# A nanobody on the loops of a mycothiol-dependent enzyme

The surface this nanobody covered was made almost entirely of loops, with acidic side chains scattered among leucines and prolines. It belonged to our target, an Actinomycetes enzyme of the mycothiol-dependent maleylpyruvate isomerase family.

The target sequence: MADRAAVAVTRKLTSVMEDCRAAGSALRRVVGGLDEPTLRASSNLPGWSRAHVLAHITNVGHGAARQVEYAARGELIDFYDGGRPGRNAAIEAGAALPMEDHRHQVHSMLDRLEGTWPPDGSPLWEQRVLYRDGSVADVLLTWWREVRIHLVDLDAGIGADTWNEPFCRHLFVFLAPRLPSGTAVELRFTDPDVGGMSEPWRVHGTASGEVLVVEGGMRDIALWLAGRDPQRLPTARSGARVRELPGLYPWPSPQR

The starting nanobody: DVQLVESGGGLVQPGGSLRLSCAASGFTFSDYRMGWFRQAPGKEREFIGAINRGGSSSFYAVSEWGRFTISRDNSKNTLYLQMNSLRPEDTAVYYCAASSSLTISRRADVDYWGQGTLVTVSS

This is the structural model for those sequences.
């Protein structure tokens, strides 16, 4: 039995890490091509310029690196200094920086973070962190969500076509609490490469009688669950009856 | 006061094309996600498609994929809907919609509605 579960966990994290590095490379290229006027223009996030999105990504990367560094010493630390107000203040301060500083800080953060992750098979991956009451592995998953989603939010040429199937499936699980609690929801994928046409995926609920079937491309459904624009809006049906897509509960918030 | 005023509706033959416009005033247009909905007789108002604040990206209801194109001109505070290959089932009142939130595909997401313009597709 010894290490079959550990080997399976290690292989999953290796695949996640490879995609995180691909996302990091894409982020380096994006900041290489942005100019000051484009940096100051609105992102896809309400009230946030691209500078705000970059500042946030940079701060998340440093927070993730800090979680790993403290876990390596057996110590616990908050992800952000000063809670939510401290997080917001740091974003505003970073957003004010000129484009060249953003380039430098993104590169520096990625160099730090990518050098901080434990080696394959390290017991450090299971070490506890305060953030979301999780482990170092959960910090990697947090970075994966943050970098991939916010690359799309930048509105700088990177779309959700870069989201691989494991990432989308991770979002379905992570974001399932956003679905209405009293409704059974099944996902049906229309992508030719996914094979979702043969079996629906029940992600939520044992509701009394009605099943809401959400049908669309896998990436479009992931975007919808993340509260972002799909390319084609998924459809919702209850039996033969077309329904409006349900409203979603808030993004799952970390306690710390 | 916020106003969204649709224009360009009318009678068109099946297979024809029509371009709708929505003139916006009373808010900072470039801060809003914009979209189109329609309401056929006896049906609920349904989402057609939307476009992001900068106009760089649009998305559509699956049923409308490939026939309709949404665009915006932030310098003119105007939203457009190009409709091609029109069918009798496209007959509806078409509504311009604005939202300051991340999403606009649900009626509850919409901050401001236009008064609508009628499109009739009939031979």
């Amino acid at each position: 039995m010894a290490d079959r579960a550990a080997v399976a966990v290690t292989r999953k994290l290796t695949s996640v890490m490879e995609d995180c590095r691909a996302a990091g490379s894409a982020l380096r290229r994006v900041v290489g091509g942005l100019d000051e006027p484009t940096l100051r223009a609105s992102s896809n996030l309400p009230g946030w310029s691209r500078a705000h999105v970059l500042a946030h990504i940079t701060n998340v990367g440093h927070g993730a690196a800090r979680q790993v560094e403290y876990a390596a010493r057996g110590e616990l630390i908050d992800f952000y200094d000063g809670g939510r107000p401290g997080r917001n203040a740091a974003i505003e301060a970073g957003a004010a920086l000129p484009m060249e500083d953003h380039r430098h800080q993104v590169h520096s953060m990625l160099d730090r973070l990518e050098g901080t992750w434990p080696p394959d098979g390290s017991p450090l991956w299971e070490q506890r962190v305060l953030y979301r009451d999780g482990s170092v592995a959960d910090v990697l998953l947090t970075w994966w969500r943050e970098v991939r989603i916010h690359l799309v939010d930048l509105d700088a040429g990177i779309g959700a076509d870069t989201w691989n199937e494991p990432f989308c499936r991770h979002l379905f699980v992570f974001l399932a609490p956003r679905l209405p609690s009293g409704t059974a929801v099944e996902l049906r994928f229309t992508d030719p490469d996914v094979g979702g046409m043969s079996e629906p995926w029940r992600v939520h609920g044992t509701a009394s009688g009605e099943v809401l079937v959400v049908e669309g491309g896998m990436r479009d459904i992931a975007l919808w669950l993340a509260g972002r624009d799909p390319q084609r809006l998924p459809t919702a049906r209850s039996g033969a009856r077309v329904r409006e897509l349900p409203g979603l509960y808030p993004w799952p918030s970390p306690q710390r | 006061d916020v106003q969204l005023v649709e224009s360009g509706g009318g009678l068109v033959q099946p297979g024809g094309s029509l371009r709708l416009s929505c003139a916006a005033s009373g808010f900072t247009f470039s801060d809003y996600r914009m979209g189109w909905f329609r309401q056929a007789p006896g049906k609920e108002r349904e989402f057609i498609g939307a476009i992001n604040r900068g106009g760089s990206s649009s998305f559509y209801a699956v049923s409308e994929w490939g026939r309709f194109t949404i665009s915006r001109d932030n310098s003119k505070n105007t939203l457009y809907l190009q409709m091609n290959s029109l069918r009798p089932e496209d007959t509806a009142v078409y509504y311009c919609a604005a939202s300051s939130s991340l999403t606009i595909s649900r009626r509850a997401d919409v901050d401001y509605w236009g008064q609508g313009t009628l499109v009739t597709v009939s031979s």

Every structure and every effect on binding here came from computation, not experiment. Residues are numbered sequentially along each chain, without an antibody scheme. In each round, a script edited the best design so far, which I'll call the template.

## Arginine in place of Ser56, lysine in place of Arg107

In the binder's CDR2, Ser56 hydrogen-bonded to target Asp155. In CDR3, Arg107 held target Glu244 through a salt bridge and a backbone hydrogen bond. For this variant, predicted binding deteriorated. No reliable pose emerged, so I can only suggest that arginine was too bulky for serine's spot, or that lysine paired less well with the glutamate.

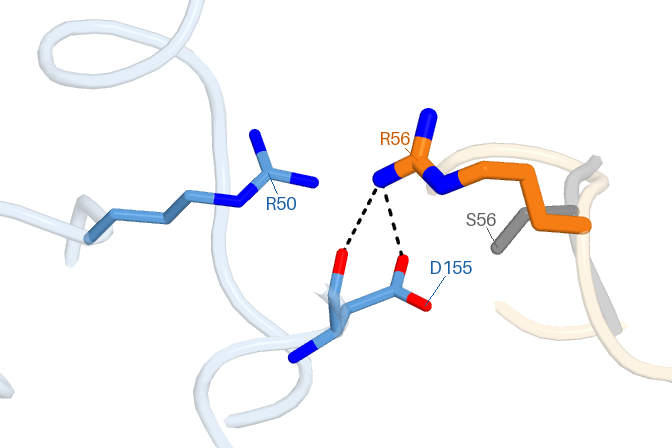
Arginine in place of Ser56 near target Arg50 and Asp155, with the old side chain gray, the new one orange and target residues blue. Only one of the repeated predictions is pictured each time, with dashes for its possible hydrogen bonds; the text goes by what most predictions agree on, which may be fewer bonds.

## Serine in place of Leu102, phenylalanine in place of Thr103

In CDR3, Leu102 rested against target Leu45 and Pro46, and Thr103 against target Gly227. Per the model, the pair probably lowered affinity. The new contacts were uncertain. Serine may have given up hydrophobic contact, or the ring may have crowded the target's backbone.

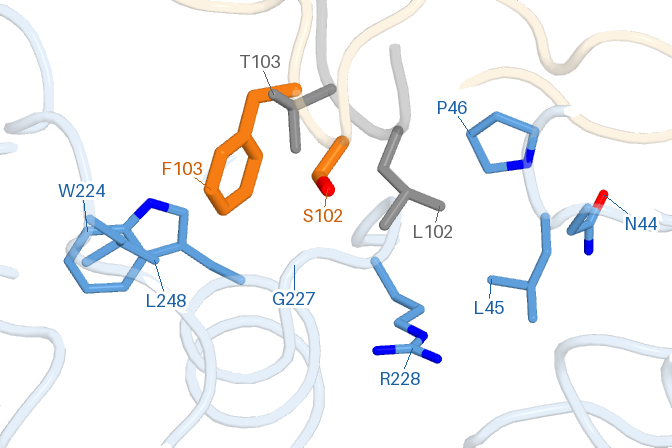
Serine in place of Leu102 and phenylalanine in place of Thr103, with target Leu45, Pro46 and Gly227.

## Alanine in place of Ser100, aspartate in place of Ser101

Both CDR3 serines only grazed target Pro46. Given these edits, the binder was expected to bind worse. Its placement became unclear, and such faint original contacts did not explain the loss.

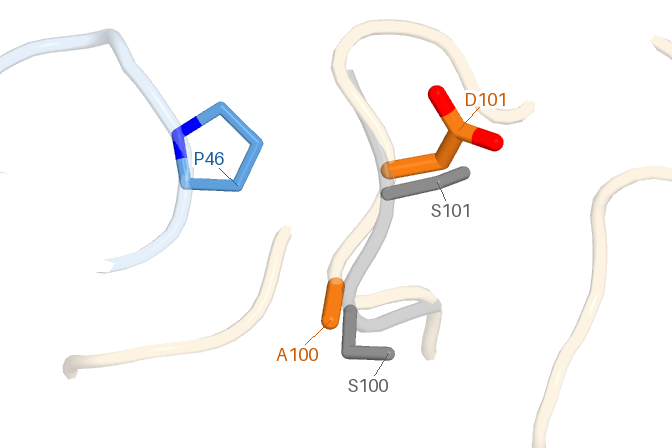
Alanine in place of Ser100 and aspartate in place of Ser101, beside target Pro46.

## Tyrosine in place of Asn52, threonine in place of Phe59

Back in CDR2, Asn52 hydrogen-bonded to target Asn44 and Asp155, while Phe59 lay across target Asp229, Pro230, Gln231 and Leu233. Following these edits, the modelled complex showed impaired binding, with no dependable geometry. Either a disrupted polar site or the missing phenyl ring could have been responsible.

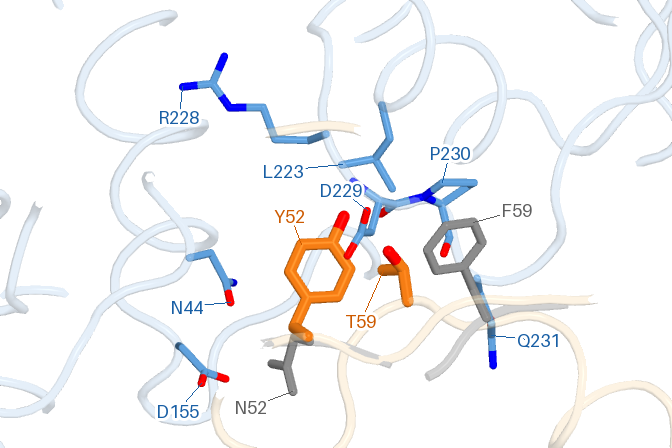
Tyrosine in place of Asn52 and threonine in place of Phe59, overlaid on the template's pose near target Asn44, Asp155 and Pro230.

## Proline in place of Arg106

The binder's Arg106 ran along target Glu244, Pro246 and Gly247. For the proline variant, computed binding weakened, and the pose was unresolved. Proline lacks arginine's reach and restricts the backbone, and either might have mattered.

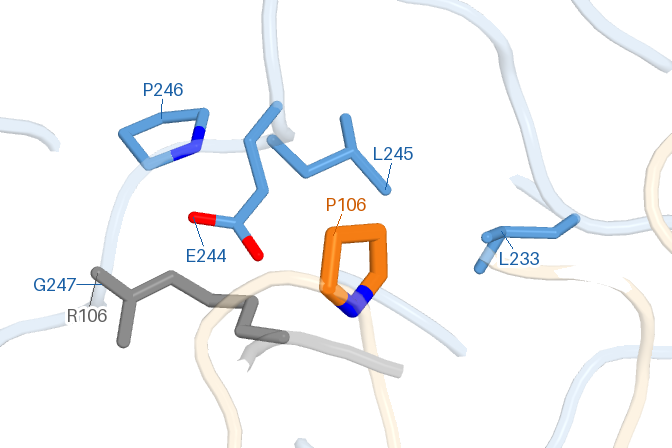
Proline in place of Arg106, overlaid on the template's pose near target Glu244, Pro246 and Gly247.

## Histidine in place of Phe59, tyrosine in place of Arg107

The binder's Phe59 covered the target loop around Pro230, and its Arg107 paired with target Glu244. According to the model, these edits reduced affinity. I had no trustworthy structure to inspect, but histidine is more polar than phenylalanine and tyrosine cannot form a salt bridge, so both were suspects.

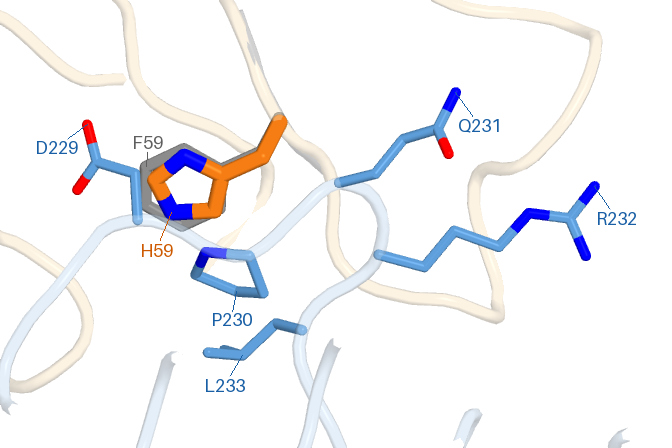
Histidine in place of Phe59, overlaid on the template's pose against target Asp229 through Leu233.

## Glycine in place of Ser56

This round changed only the binder's Ser56, a hydrogen-bond partner of target Asp155. With glycine there, the binder was predicted to hold the target less well, and it could not be placed with confidence. Glycine and the earlier arginine both lacked serine's hydroxyl, which suggested that a small donor suited this carboxylate.

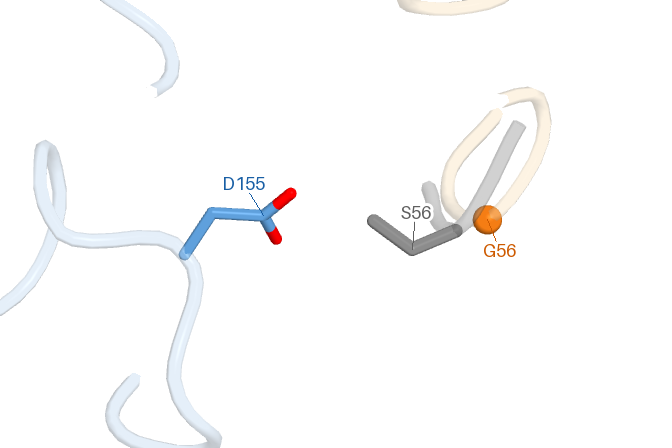
Glycine in place of Ser56, beside target Asp155.

## Threonine in place of Arg33

In CDR1, Arg33 spanned two target loops, with a salt bridge to Asp229 and a hydrogen bond to the backbone of Asn44. After the edit, the complex showed poorer predicted binding. Its contacts could not be assigned, but short, neutral threonine presumably could not bridge that gap.

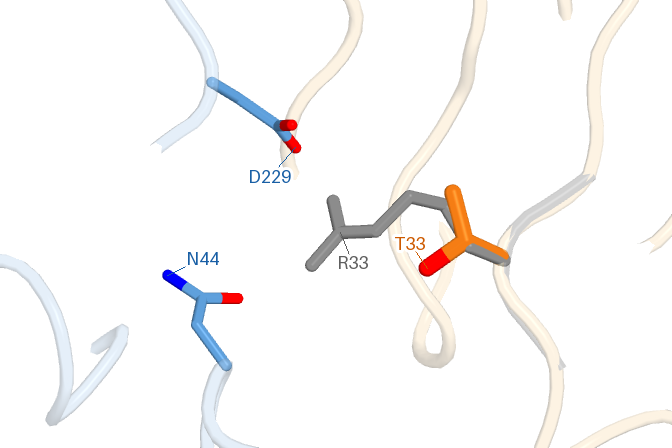
Threonine in place of Arg33, overlaid on the template's pose near target Asn44 and Asp229.

## Tryptophan in place of Phe59

Here the binder's Phe59, which sat on target Asp229, Pro230, Gln231 and Leu233, was edited alone. For the tryptophan variant, modelled binding declined, leaving no clear pose. Together with the threonine and histidine variants, each of which carried a second edit, this hinted at a site suited to a nonpolar ring of phenylalanine's size.

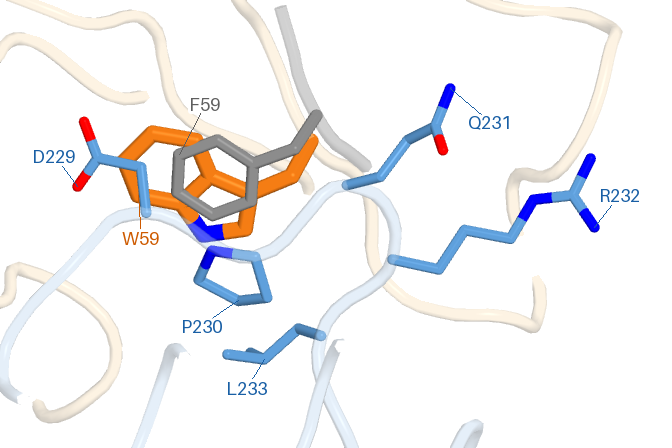
Tryptophan in place of Phe59, against target Asp229 through Leu233.

## Asparagine in place of Arg33

Recall that the binder's Arg33 linked target Asn44 and Asp229. Per the model, asparagine probably cost affinity, and the arrangement was uncertain. Like threonine, it can donate a hydrogen bond, so the missing ingredients were likely length and positive charge.

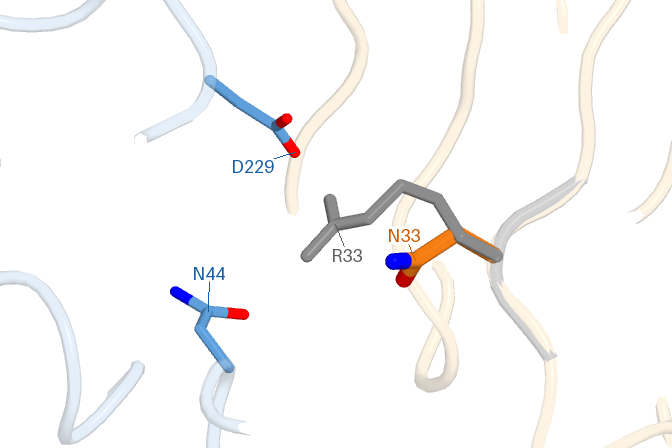
Asparagine in place of Arg33, overlaid on the template's pose near target Asn44 and Asp229.

## Serine in place of Leu102, leucine in place of Arg106

The binder's Leu102 touched target Leu45 and Pro46, and its Arg106 touched target Glu244, Pro246 and Gly247. Given both edits, the binder was expected to bind less tightly, so the starting design remained the template. No firm contacts could be read. Each position had now featured in two poorer variants, consistent with a need for hydrophobic bulk at 102 and a long, basic side chain at 106, although this round could not separate them.

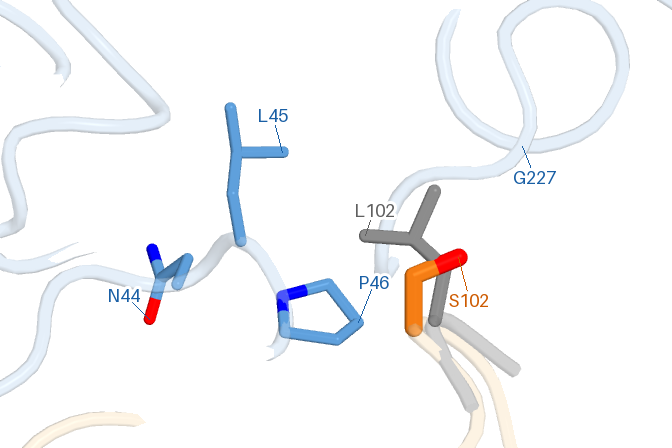
Serine in place of Leu102, overlaid on the template's pose near target Leu45 and Pro46.

## Threonine in place of Ser58, asparagine in place of Ser100

Ser58 in CDR2 just brushed target Gln231, as Ser100 in CDR3 did target Pro46. Following these edits, the complex showed greatly improved predicted binding, and this variant became the template.

Yet the binder's Thr58 made no lasting target contact, and its Asn100 still only skimmed target Pro46. The contacts did not explain the gain. Perhaps the binder's loops were better supported, but neither edit could be credited alone.

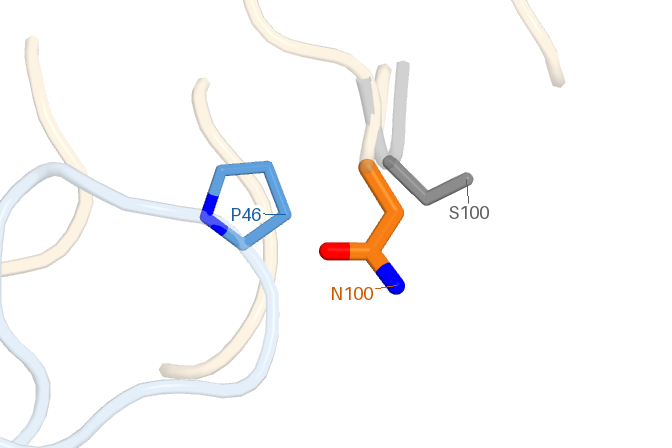
Asparagine in place of Ser100, beside target Pro46.

## Aspartate in place of Arg53, serine in place of Thr103

In the new template, Arg53 of CDR2 hydrogen-bonded to the backbone of target Asn44, and Thr103 of CDR3 leaned on target Gly227. For this variant, computed binding deteriorated sharply, with no credible pose. Aspartate may have removed a donor while bringing negative charge toward an acidic surface. Serine, like phenylalanine earlier, may also have fitted less snugly than threonine.

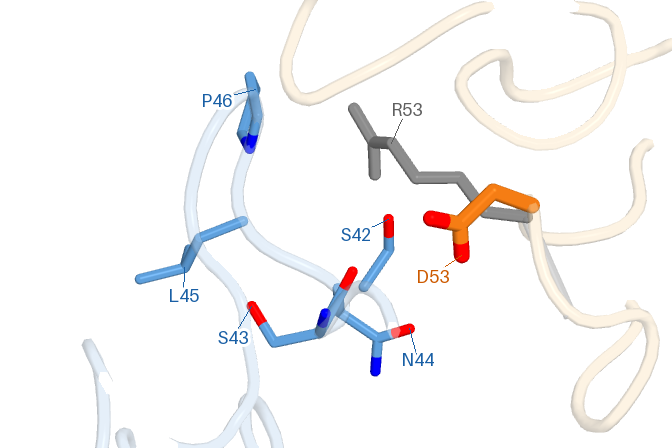
Aspartate in place of Arg53, overlaid on the template's pose near target Ser42 through Pro46.

## Serine in place of Gly54

Gly54, in CDR2, had no persistent contact with the target. Per the model, serine boosted affinity by a large margin, and it joined Thr58 and Asn100 in the template.

The binder's new Ser54 hydrogen-bonded to target Asp155, alongside its Ser56. A carboxylate can accept several hydrogen bonds, so another small donor plausibly accounted for the gain. It came even though the binder's Arg33 lost its bond to the backbone of target Asn44, suggesting that the retained salt bridge was that arginine's more important job.

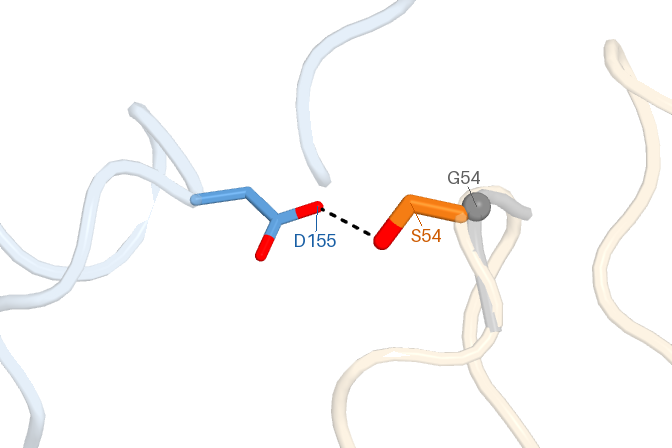
Serine in place of Gly54, beside target Asp155.

## Threonine in place of Arg53

The binder's Arg53 now lay against target Ser42 and Pro46 while bonding to the backbone of target Asn44. Given threonine, the binder was predicted to bind far worse, and its position was unsettled. Threonine adds no negative charge, so losing arginine's reach and hydrogen bond could explain both this result and the aspartate one.

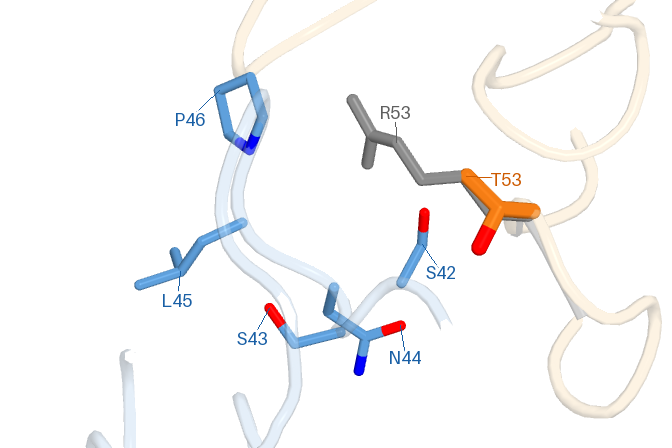
Threonine in place of Arg53, overlaid on the template's pose near target Ser42 through Pro46.

## Arginine in place of Asn52

The template's Asn52 hydrogen-bonded to target Asn44. Following the edit, modelled binding was severely impaired, and no convincing pose remained. As with tyrosine, a large side chain probably did not fit here, even with target acids nearby.

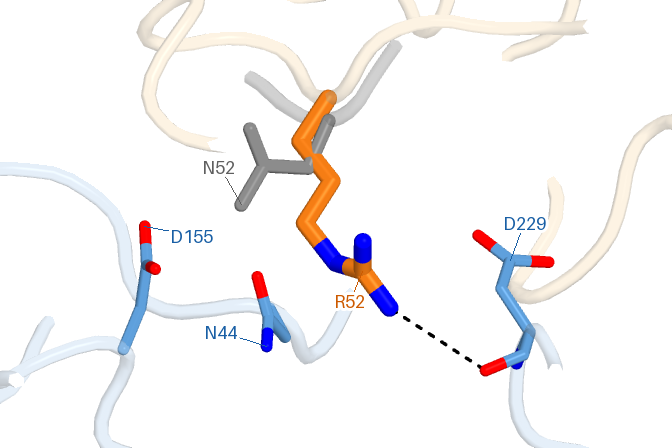
Arginine in place of Asn52, with target Asn44, Asp155 and Asp229.

## What this target wanted from a binder

The best design carried serine in place of Gly54, threonine in place of Ser58 and asparagine in place of Ser100. Its predicted binding was far better than the start's, and its interface was modelled with confidence.

Its sequence: DVQLVESGGGLVQPGGSLRLSCAASGFTFSDYRMGWFRQAPGKEREFIGAINRSGSSTFYAVSEWGRFTISRDNSKNTLYLQMNSLRPEDTAVYYCAASNSLTISRRADVDYWGQGTLVTVSS

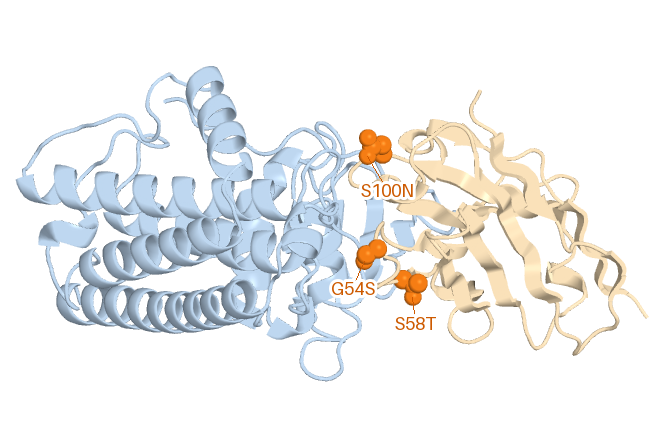
The whole final complex, with the target pale blue, the binder pale orange and side chains that differ from the start as orange spheres.

The predictions favored compact polar side chains in CDR2: Ser54 and Ser56 for target Asp155, and Asn52 for target Asn44. They favored long, basic ones elsewhere: Arg33 for target Asp229, Arg53 along the target's Ser42 loop, and Arg106 and, less certainly, Arg107 around target Glu244.

For packing, they preferred the binder's Phe59 over target Pro230 and Leu233 and, judging from paired edits, its Leu102 and Thr103. Its Thr58 and Asn100 were favored as a pair. Unedited framework residues also met the target, including Tyr60, which bonded backbone to backbone with target Leu233.

The changes to avoid in the binder, by these predictions, were shortening those arginines, enlarging position 52, removing the hydroxyl at 56 and resizing the ring at 59. Positive charge alone was not enough on this acidic surface: both variants that introduced an arginine were predicted to bind worse.